# Substitutions in a nanobody designed against ribonuclease VapC

The target was bacterial ribonuclease VapC: MVALPDLVLDTHACIFALVAPHRLGRRARAAMRRVEQGRETAWIPAVVLAEVALLRELRRIDIGHADVRDALEEIPSLRFLPLDLPQLDEFVAAGAIREAFDRLIIAAARSVGAKLVTRDARIQESGLVQTVWD

The starting nanobody, numbered sequentially along its chain, was: QVQLQESGGGSVQAGGSLRLSCVASGSSSNFYVTDWYRQAPGKQRELVAGIISDFDIEYGDFVKGRFTISRDNAKNTVYLQMDSLKPEDTAVYYCAANRKIKLLKLPDYWGHGTQVTVSS

A model of the two together, with the target as the first chain:
């Protein structure tokens, strides 16, 4: 039996949880503590891994694809969320969001009925997905 | 063996400026995040500023635009420019950094601290 996903991480939340947890908002950090304890699942969408790789390539971060893969292999409650057709259906429906990576991340959360861990005020205010931060 | 060393602290009058430096040695410059914390006597240690390369910069609420964090990768150094200093900024300032990735990991490395004293 596969438990329903509780959380989807955006790129900032993923990076913060792995290298700078004090930058997570209060409720986001509490949620990630439950993930660390194995009481909730956090999904990392394929597009988040792609964005980490691009940011590393542009030398905007020092964390890279291999580091996130290692975390996924070592932490059972942190899981990879592959891109699939239900996500693309939600992507089509989320046309109000113009930035493609943000739109795909919202679509990922919507496709599995998860809350999105995000600091982005525009996403928080959009009402397209339930969010967790402060 | 990795070491962080702060410098640039000292005494100034209110309204003055100081520039703190945090130099990392004994490593290949693979810290993912570098932060400045401060601790005044009888108070909890608090985040002043933090930097993840040029991806993310964060400041404590009390900073209100007065401080600027920056990084020089060639010198393996993180700076904290402190302007418009106030007596309540008096504290020991600590540099902290991490090299390892682990869910909810606190900083691995701490400097010894540098005293900043702001007199009115």
């Amino acid at each position: 039996m596969v438990a329903l996903p509780d959380l989807v991480l955006d790129t900032h939340a993923c990076i913060f949880a792995l290298v700078a947890p004090h930058r997570l908002g209060r409720r986001a950090r509490a949620a990630m503590r439950r993930v660390e304890q194995g009481r909730e699942t956090a999904w990392i969408p394929a597009v988040v891994l792609a964005e980490v790789a691009l940011l590393r390539e542009l030398r905007r971060i020092d964390i890279g694809h291999a580091d996130v893969r290692d975390a996924l292999e070592e932490i059972p409650s942190l899981r990879f969320l592959p891109l699939d057709l239900p996500q693309l259906d939600e992507f089509v429906a989320a046309g109000a969001i113009r930035e493609a990576f943000d739109r795909l991340i919202i679509a990922a959360a919507r496709s599995v009925g998860a809350k999105l861990v995000t600091r982005d005020a525009r996403i928080q205010e959009s009402g397209l997905v339930q969010t967790v931060w402060d | 063996q990795v070491q962080l060393q702060e410098s640039g602290g000292g005494s100034v009058q209110a309204g003055g400026s100081l520039r703190l430096s945090c130099v990392a040695s004994g490593s290949s410059s693979n810290f993912y995040v570098t932060d400045w914390y401060r601790q005044a006597p009888g108070k909890q240690r608090e985040l002043v500023a933090g930097i993840i390369s040029d991806f993310d910069i964060e400041y404590g609420d009390f900073v209100k635009g007065r401080f600027t964090i920056s990084r020089d990768n060639a010198k393996n150094t993180v700076y904290l420019q402190m302007d418009s200093l106030k007596p309540e900024d008096t504290a020991v300032y600590y540099c902290a950094a991490n090299r390892k990735i682990k869910l909810l990991k606190l900083p691995d490395y701490w400097g010894h601290g540098t005293q900043v004293t702001v007199s009115s």

All structures and binding outcomes described here were computed, and none was measured.

## Trial 1: F31G, I51T and F55W

In the starting binder, F31 of CDR1 grazed target D62, and I51 of CDR2 grazed target R23. F55, also in CDR2, lay against target H12, I15, L55 and I61 and shared a backbone hydrogen bond with target R60. F31G, I51T and F55W left a much weaker predicted binder, and the starting design remained the current lead.

The variant had no reliable pose. Tryptophan may have been too bulky for the site that held phenylalanine, but the three effects could not be separated.

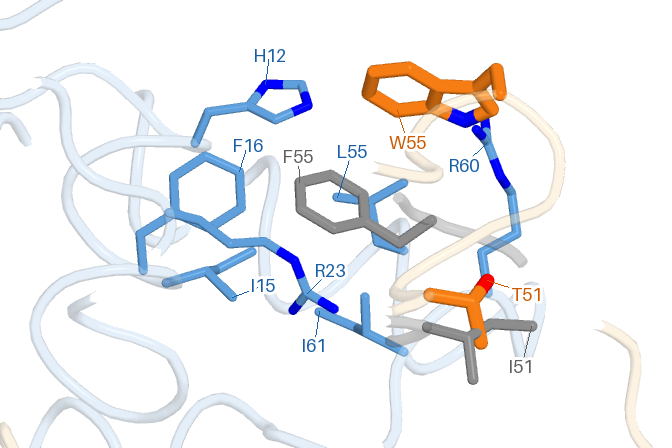
F55W and I51T are overlaid on the earlier pose near target H12, I15, R23, L55 and I61, with old side chains gray, new ones orange and target residues blue. Dashes in these pictures mark polar contacts in a single prediction; only those that persist from model to model count as bonds in the text.

## Trial 2: G50Y and I52Q

In binder CDR2, the backbone of G50 hydrogen-bonded to target R23, while I52 rested on target F16 and R23. The predicted effect of G50Y and I52Q, judged against the current lead, was a large reduction in binding, and both were dropped.

The binder could not be placed with confidence. A ring in place of glycine might have crowded target R23, and polar glutamine might have been a poor partner for target F16.

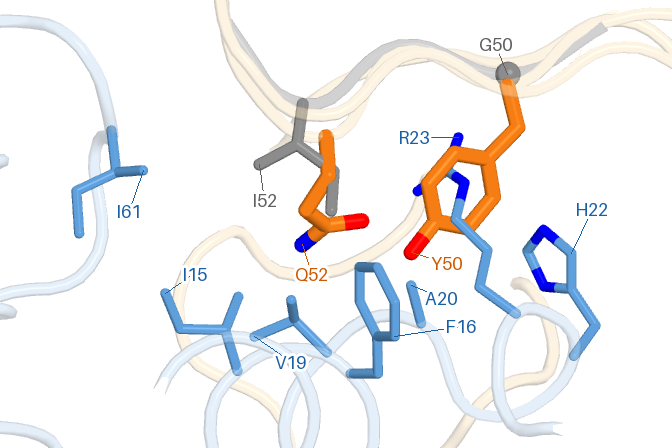
I52Q and G50Y are overlaid on the earlier pose near target F16, A20, H22 and R23.

## Trial 3: I52L and I101V

Binder I52 contacted target F16 and R23, and I101 in CDR3 contacted target L18, I63 and D67. Through I52L and I101V, predicted affinity fell sharply, so the lead was unchanged.

No dependable pose emerged. Both substitutions preserved hydrophobic character, which suggested that side-chain shape or reach mattered at one or both sites.

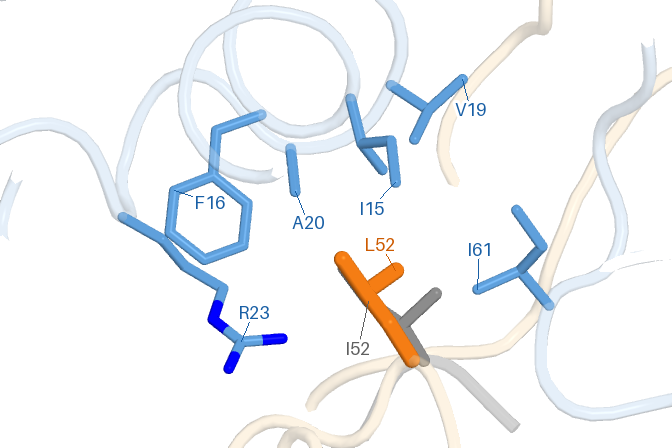
I52L is shown near target I15, F16, A20 and R23.

## Trial 4: L104I

L104 in binder CDR3 shared a backbone hydrogen bond with target A17 and nestled against target P21, M32, R33 and E36. With L104I included, the binder was expected to underperform the current lead by a wide margin, and leucine stayed.

The pose was uncertain, but the loss belonged to a single substitution. Isoleucine branches closer to the backbone than leucine, which may have spoiled the side-chain fit or the neighbouring hydrogen bond.

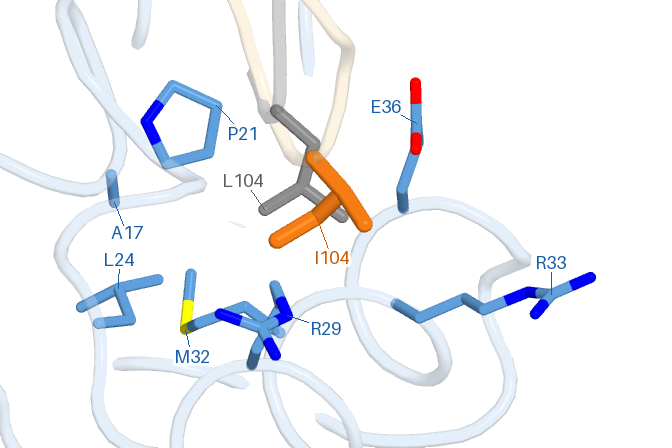
L104I is shown near target A17, P21, M32, R33 and E36.

## Trial 5: F31Y and K102Y

Binder F31 had only marginal contact with target D62, as did K102 of CDR3 with target A17 and L18. When F31Y and K102Y went into the binder, predicted affinity fell, and neither was kept.

The variant lacked a trustworthy pose, and the faint original contacts did not explain the loss.

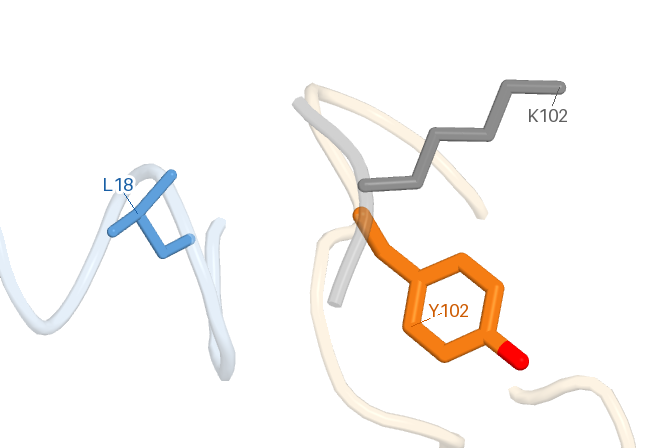
K102Y is shown near target L18.

## Trial 6: I51L

Binder I51 only brushed target R23. I51L left a binder predicted to be about as good as the current lead, which stayed in place.

Leucine brushed the same arginine, and neighbouring binder I52 gained contact with target I15. The swap was probably tolerated because it kept a hydrophobic residue of the same size at a position with little direct role in binding.

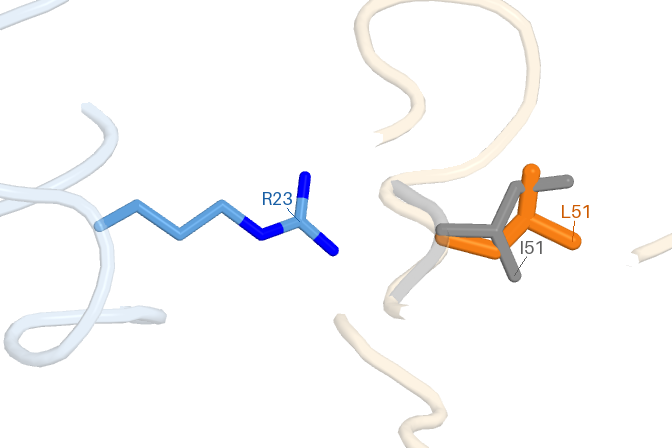
I51L is shown near target R23.

## Trial 7: T34K and F55L

T34 in binder CDR1 lightly touched target R23, while binder F55 occupied the site formed by target H12, I15, L55 and I61. The computed effect of T34K and F55L was a large reduction in binding, and both were discarded.

No pose could be trusted. Leucine may have filled that site less well than a flat ring, or lysine may have brought an unwelcome positive charge near target R23.

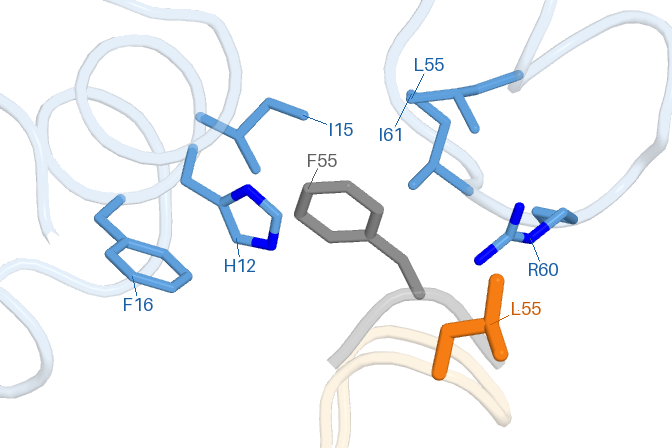
F55L is overlaid on the earlier pose near target H12, I15, L55 and I61.

## Trial 8: G50Y and F55R

Binder G50 offered its backbone to target R23, and F55 lay on the largely hydrophobic patch around target I15, L55 and I61. With G50Y and F55R, modelled affinity dropped steeply, leaving the lead as it was.

The placement was again unreliable. Charged arginine seemed ill suited to that patch, although G50Y had now appeared in two heavy losses and could have accounted for both.

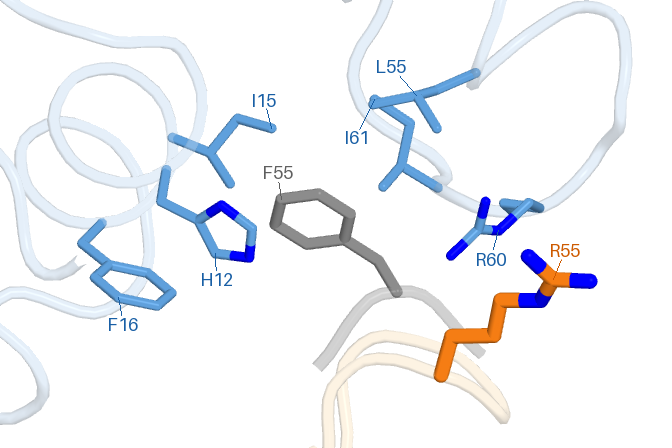
F55R is overlaid on the earlier pose near target H12, I15, L55, R60 and I61.

## Trial 9: F55Y

The ring of binder F55 touched target H12, I15, L55 and I61, and its backbone bonded to target R60. With F55Y included, the binder was predicted to track the current lead closely, so phenylalanine was retained.

Tyrosine preserved all these contacts and added a hydrogen bond to target H12. The shared six-membered ring probably did the main work, while the new bond may only have repaid the cost of taking a hydroxyl away from water.

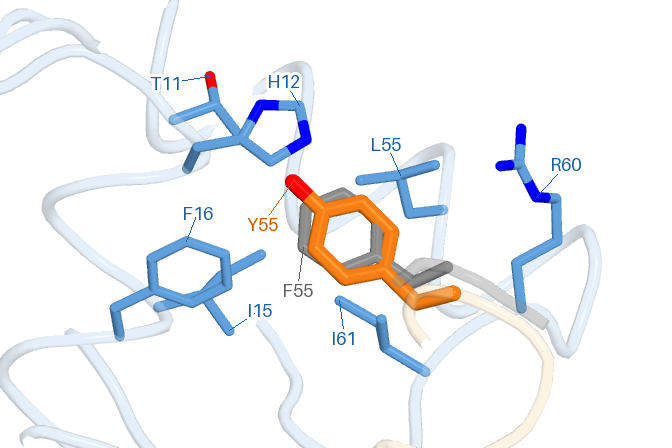
F55Y is shown near target H12, I15, L55, R60 and I61.

## Trial 10: S53R and N98L

S53 in binder CDR2 hydrogen-bonded to target D62, and N98 in CDR3 hydrogen-bonded to the backbone of target V19. When S53R and N98L were introduced, predicted affinity rose, and the variant became the current lead.

Binder R53 formed a salt bridge with target D62 and lay along target R60, I61 and D62, while binder L98 rested on target V19. Binder I52 reached target I61, but D54 and F55 lost their backbone-to-backbone bonds with target R60. Broader packing may have outweighed those losses, though neither substitution could be credited alone.

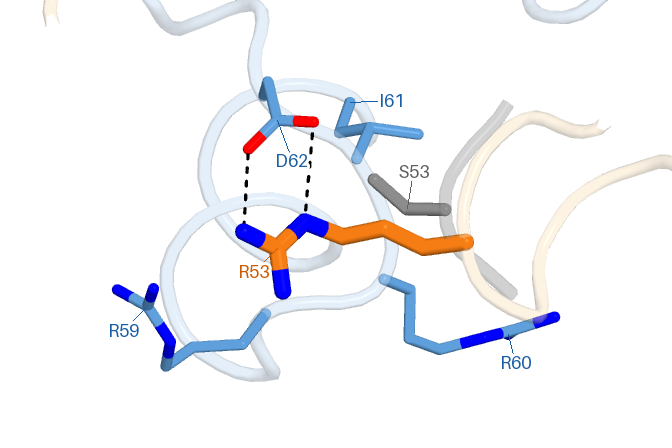
S53R is shown near target R59, R60, I61 and D62.

## Trial 11: Y32N

In the current lead, Y32 of CDR1 leaned on target D62 and I63. Y32N left a weaker predicted binder and was not adopted.

Asparagine still touched target D62 but lost I63, while binder L103 gained contact with target M32. The small polar side chain probably could not replace the ring's cover of a hydrophobic residue.

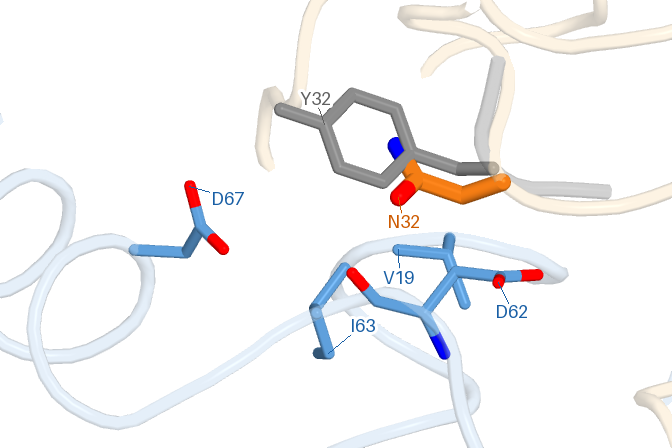
Y32N is shown near target V19, D62, I63 and D67.

## Trial 12: D54H

D54 in binder CDR2 lay against target R60 and formed a salt bridge with it. The predicted effect of D54H was a reduction in binding, so aspartate stayed.

Histidine kept contact with target R60 and made a backbone-to-backbone bond to it, but the salt bridge disappeared, as did a backbone hydrogen bond between binder D56 and target R23. A small acidic residue may simply have suited this arginine-rich surface better than a mostly neutral ring.

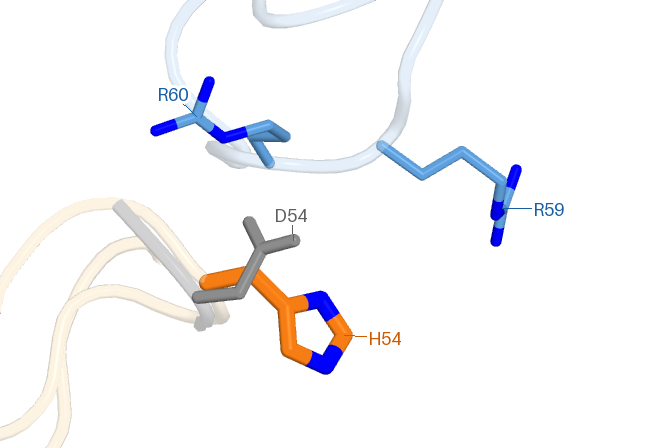
D54H is shown near target R59 and R60.

## Trial 13: I52M and I57D

In binder CDR2, I52 now contacted target F16, R23 and I61, while I57 skimmed target R23. Through I52M and I57D, computed affinity fell heavily, and both were set aside.

There was no convincing pose. Glutamine, leucine and methionine at binder position 52 had all accompanied large losses, suggesting a preference for isoleucine's shape, but each had come with a second substitution.

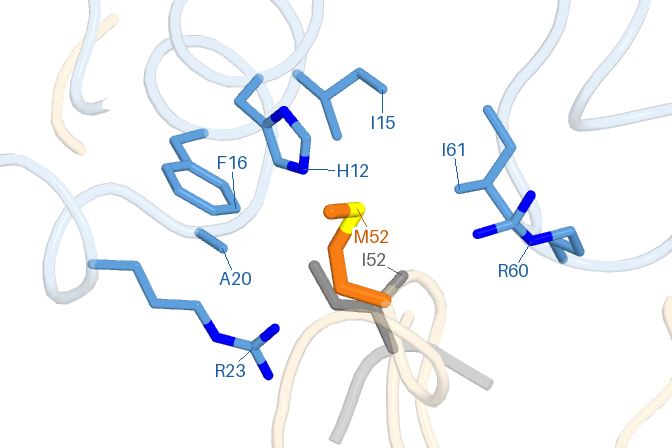
I52M is shown near target F16, A20, R23 and I61.

## Trial 14: K100G, L106P and D108E

In binder CDR3, K100 and D108 had no persistent target contact, and L106 just reached target P21. With K100G, L106P and D108E included, the binder was expected to outbind the current lead, and all three were carried forward.

Binder P106 settled on target V19 and P21, G100 grazed target L18 and V19, and E108 remained out of contact. Binder K102 gained a backbone bond with target L18, K105 a salt bridge with target E36, and V33 contact with target A20. Binder L47, I52 and D56 lost contacts with target H22, I61 and R23, respectively. Glycine permits unusual backbone angles and proline restricts them, so together they may have seated the loop better, although no substitution was isolated.

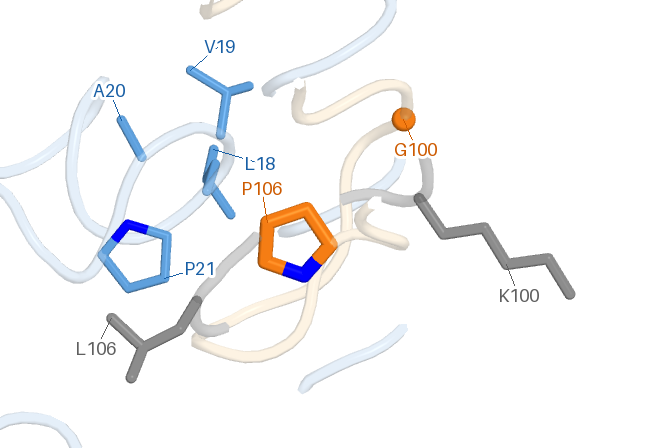
L106P and K100G are shown near target L18, V19, A20 and P21, with the old binder overlaid on the new pose.

## Trial 15: I51V and D54Y

Binder I51 made glancing contact with target R23, and D54 held its salt bridge with target R60. When I51V and D54Y were put in, predicted affinity fell sharply, and the lead stood.

The pose could not be established. As with histidine, a ring in place of the small acid at binder position 54 may have been unfavorable, though I51V could have contributed.

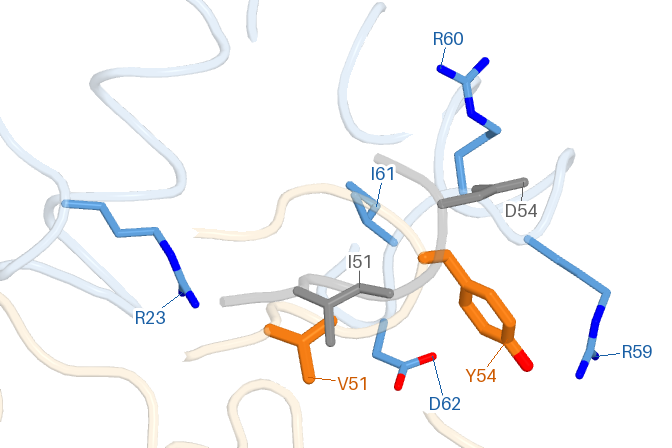
D54Y and I51V are shown near target R23, R59, R60 and D62.

## Trial 16: R53Q

Binder R53 lay along target R60, I61 and D62, with a salt bridge to D62 and a hydrogen bond to the backbone of target R59. R53Q left a stronger predicted binder, which became the current lead.

Glutamine touched target I61 and D62 and hydrogen-bonded to both the side chain and backbone of D62. Binder D54 and F55 regained their backbone-to-backbone bonds with target R60, although D54 lost its salt bridge. The shorter, neutral side chain probably let the two backbones pair more closely, which appeared to be worth more than the salt bridges given up.

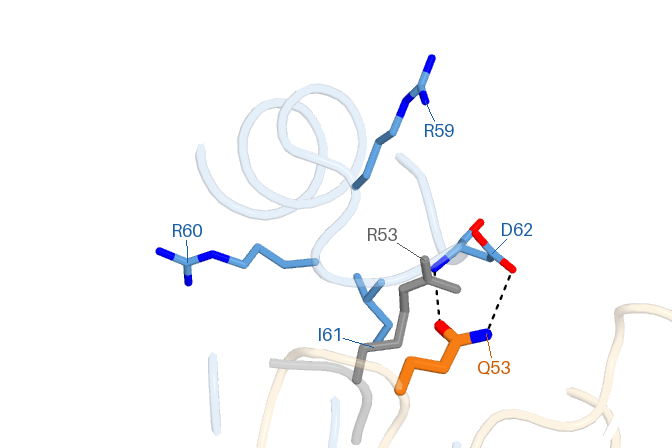
R53Q is shown near target R59, R60, I61 and D62.

## Trial 17: Q53R and E58V

Binder Q53 hydrogen-bonded to target D62, while E58 in CDR2 lay against target R23 in a salt bridge. The modelled effect of Q53R and E58V was a large reduction in binding, and neither was kept.

Arginine resumed its earlier contacts, and valine touched target R23 without the salt bridge. Binder D54 lost its backbone pairing with target R60, L103 its contact with target L18, and K105 its salt bridge with target E36. Binder L98 and L104 gained contact with target V19 and P21, respectively. This loss exceeded the gain from R53Q, suggesting that removing the acid beside target R23 added to the cost.

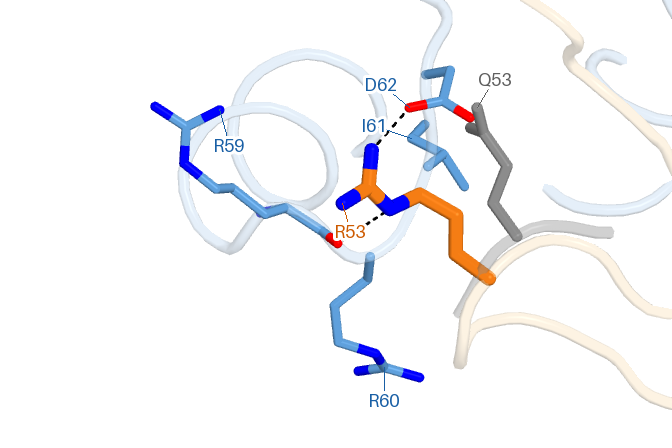
Q53R is shown near target R59, R60, I61 and D62.

## Trial 18: F31I and T34M

In the current lead, neither F31 nor T34 of CDR1 contacted the target consistently. Through F31I and T34M, predicted affinity rose, and the variant took the lead.

Neither new residue made lasting contact, so the contacts did not explain the gain. An indirect effect on the binder's loop shape was possible.

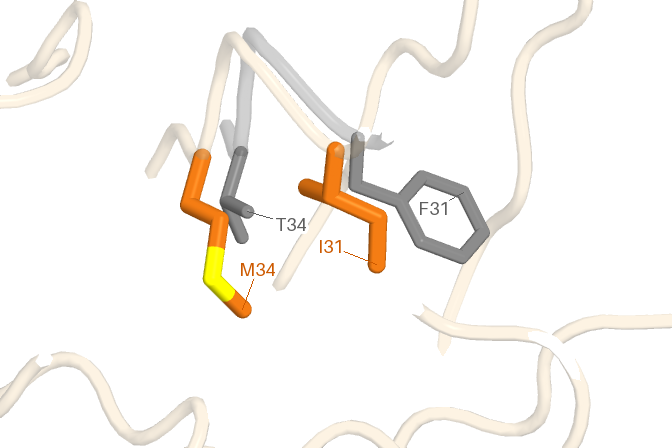
F31I and T34M are shown, with no target residue close enough to be drawn.

## The final design

The design from trial 18 was the best overall, carrying F31I, T34M, S53Q, N98L, K100G, L106P and D108E. It had a confidently modelled interface and was predicted to bind far better than the starting nanobody.

Its sequence was: QVQLQESGGGSVQAGGSLRLSCVASGSSSNIYVMDWYRQAPGKQRELVAGIIQDFDIEYGDFVKGRFTISRDNAKNTVYLQMDSLKPEDTAVYYCAALRGIKLLKPPEYWGHGTQVTVSS

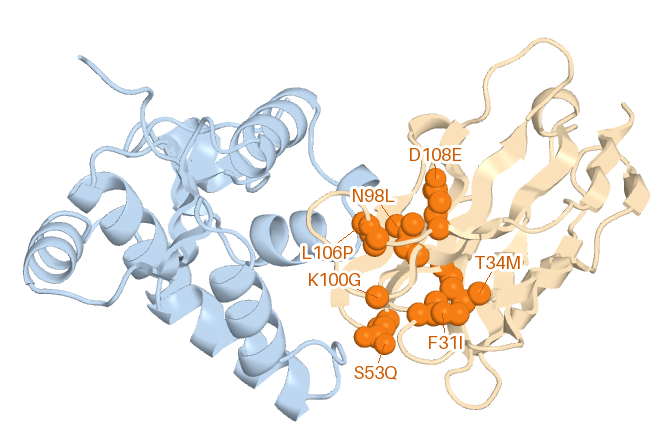
The whole final complex is shown with the target pale blue, the binder pale orange and the side chains that differ from the start as orange spheres.

## What the predictions favored against VapC

In binder CDR2, the predictions favored phenylalanine or tyrosine at position 55, against target H12, I15, L55 and I61. Glutamine at 53 suited target D62 and allowed backbone pairing with target R60. The best design also kept G50 beside target R23, I52 on target F16, and acids facing arginines: binder D54 by target R60, D56 by R23 and R119, and D35 and E58 by R23.

In CDR1, the large ring of binder Y32 covered target V19, D62 and I63. In CDR3, the favored arrangement laid hydrophobic I101, L103, L104 and P106 on the surface around target A17 to P21, M32 and I63. It was supported by backbone bonds to target A17 and L18 and by a salt bridge from binder K105 to target E36.

The clearest substitutions to avoid, each predicted to weaken binding on its own, were L104I, Y32N and D54H, and arginine at binder position 53 was less favorable than glutamine. Replacing G50, I52, I101 or E58, or putting tryptophan, leucine or arginine at 55, was disfavored only in combinations, so those warnings were less certain. Overall, the predictions favored closely fitting hydrophobic side chains, paired backbones and acidic partners for the target's arginines.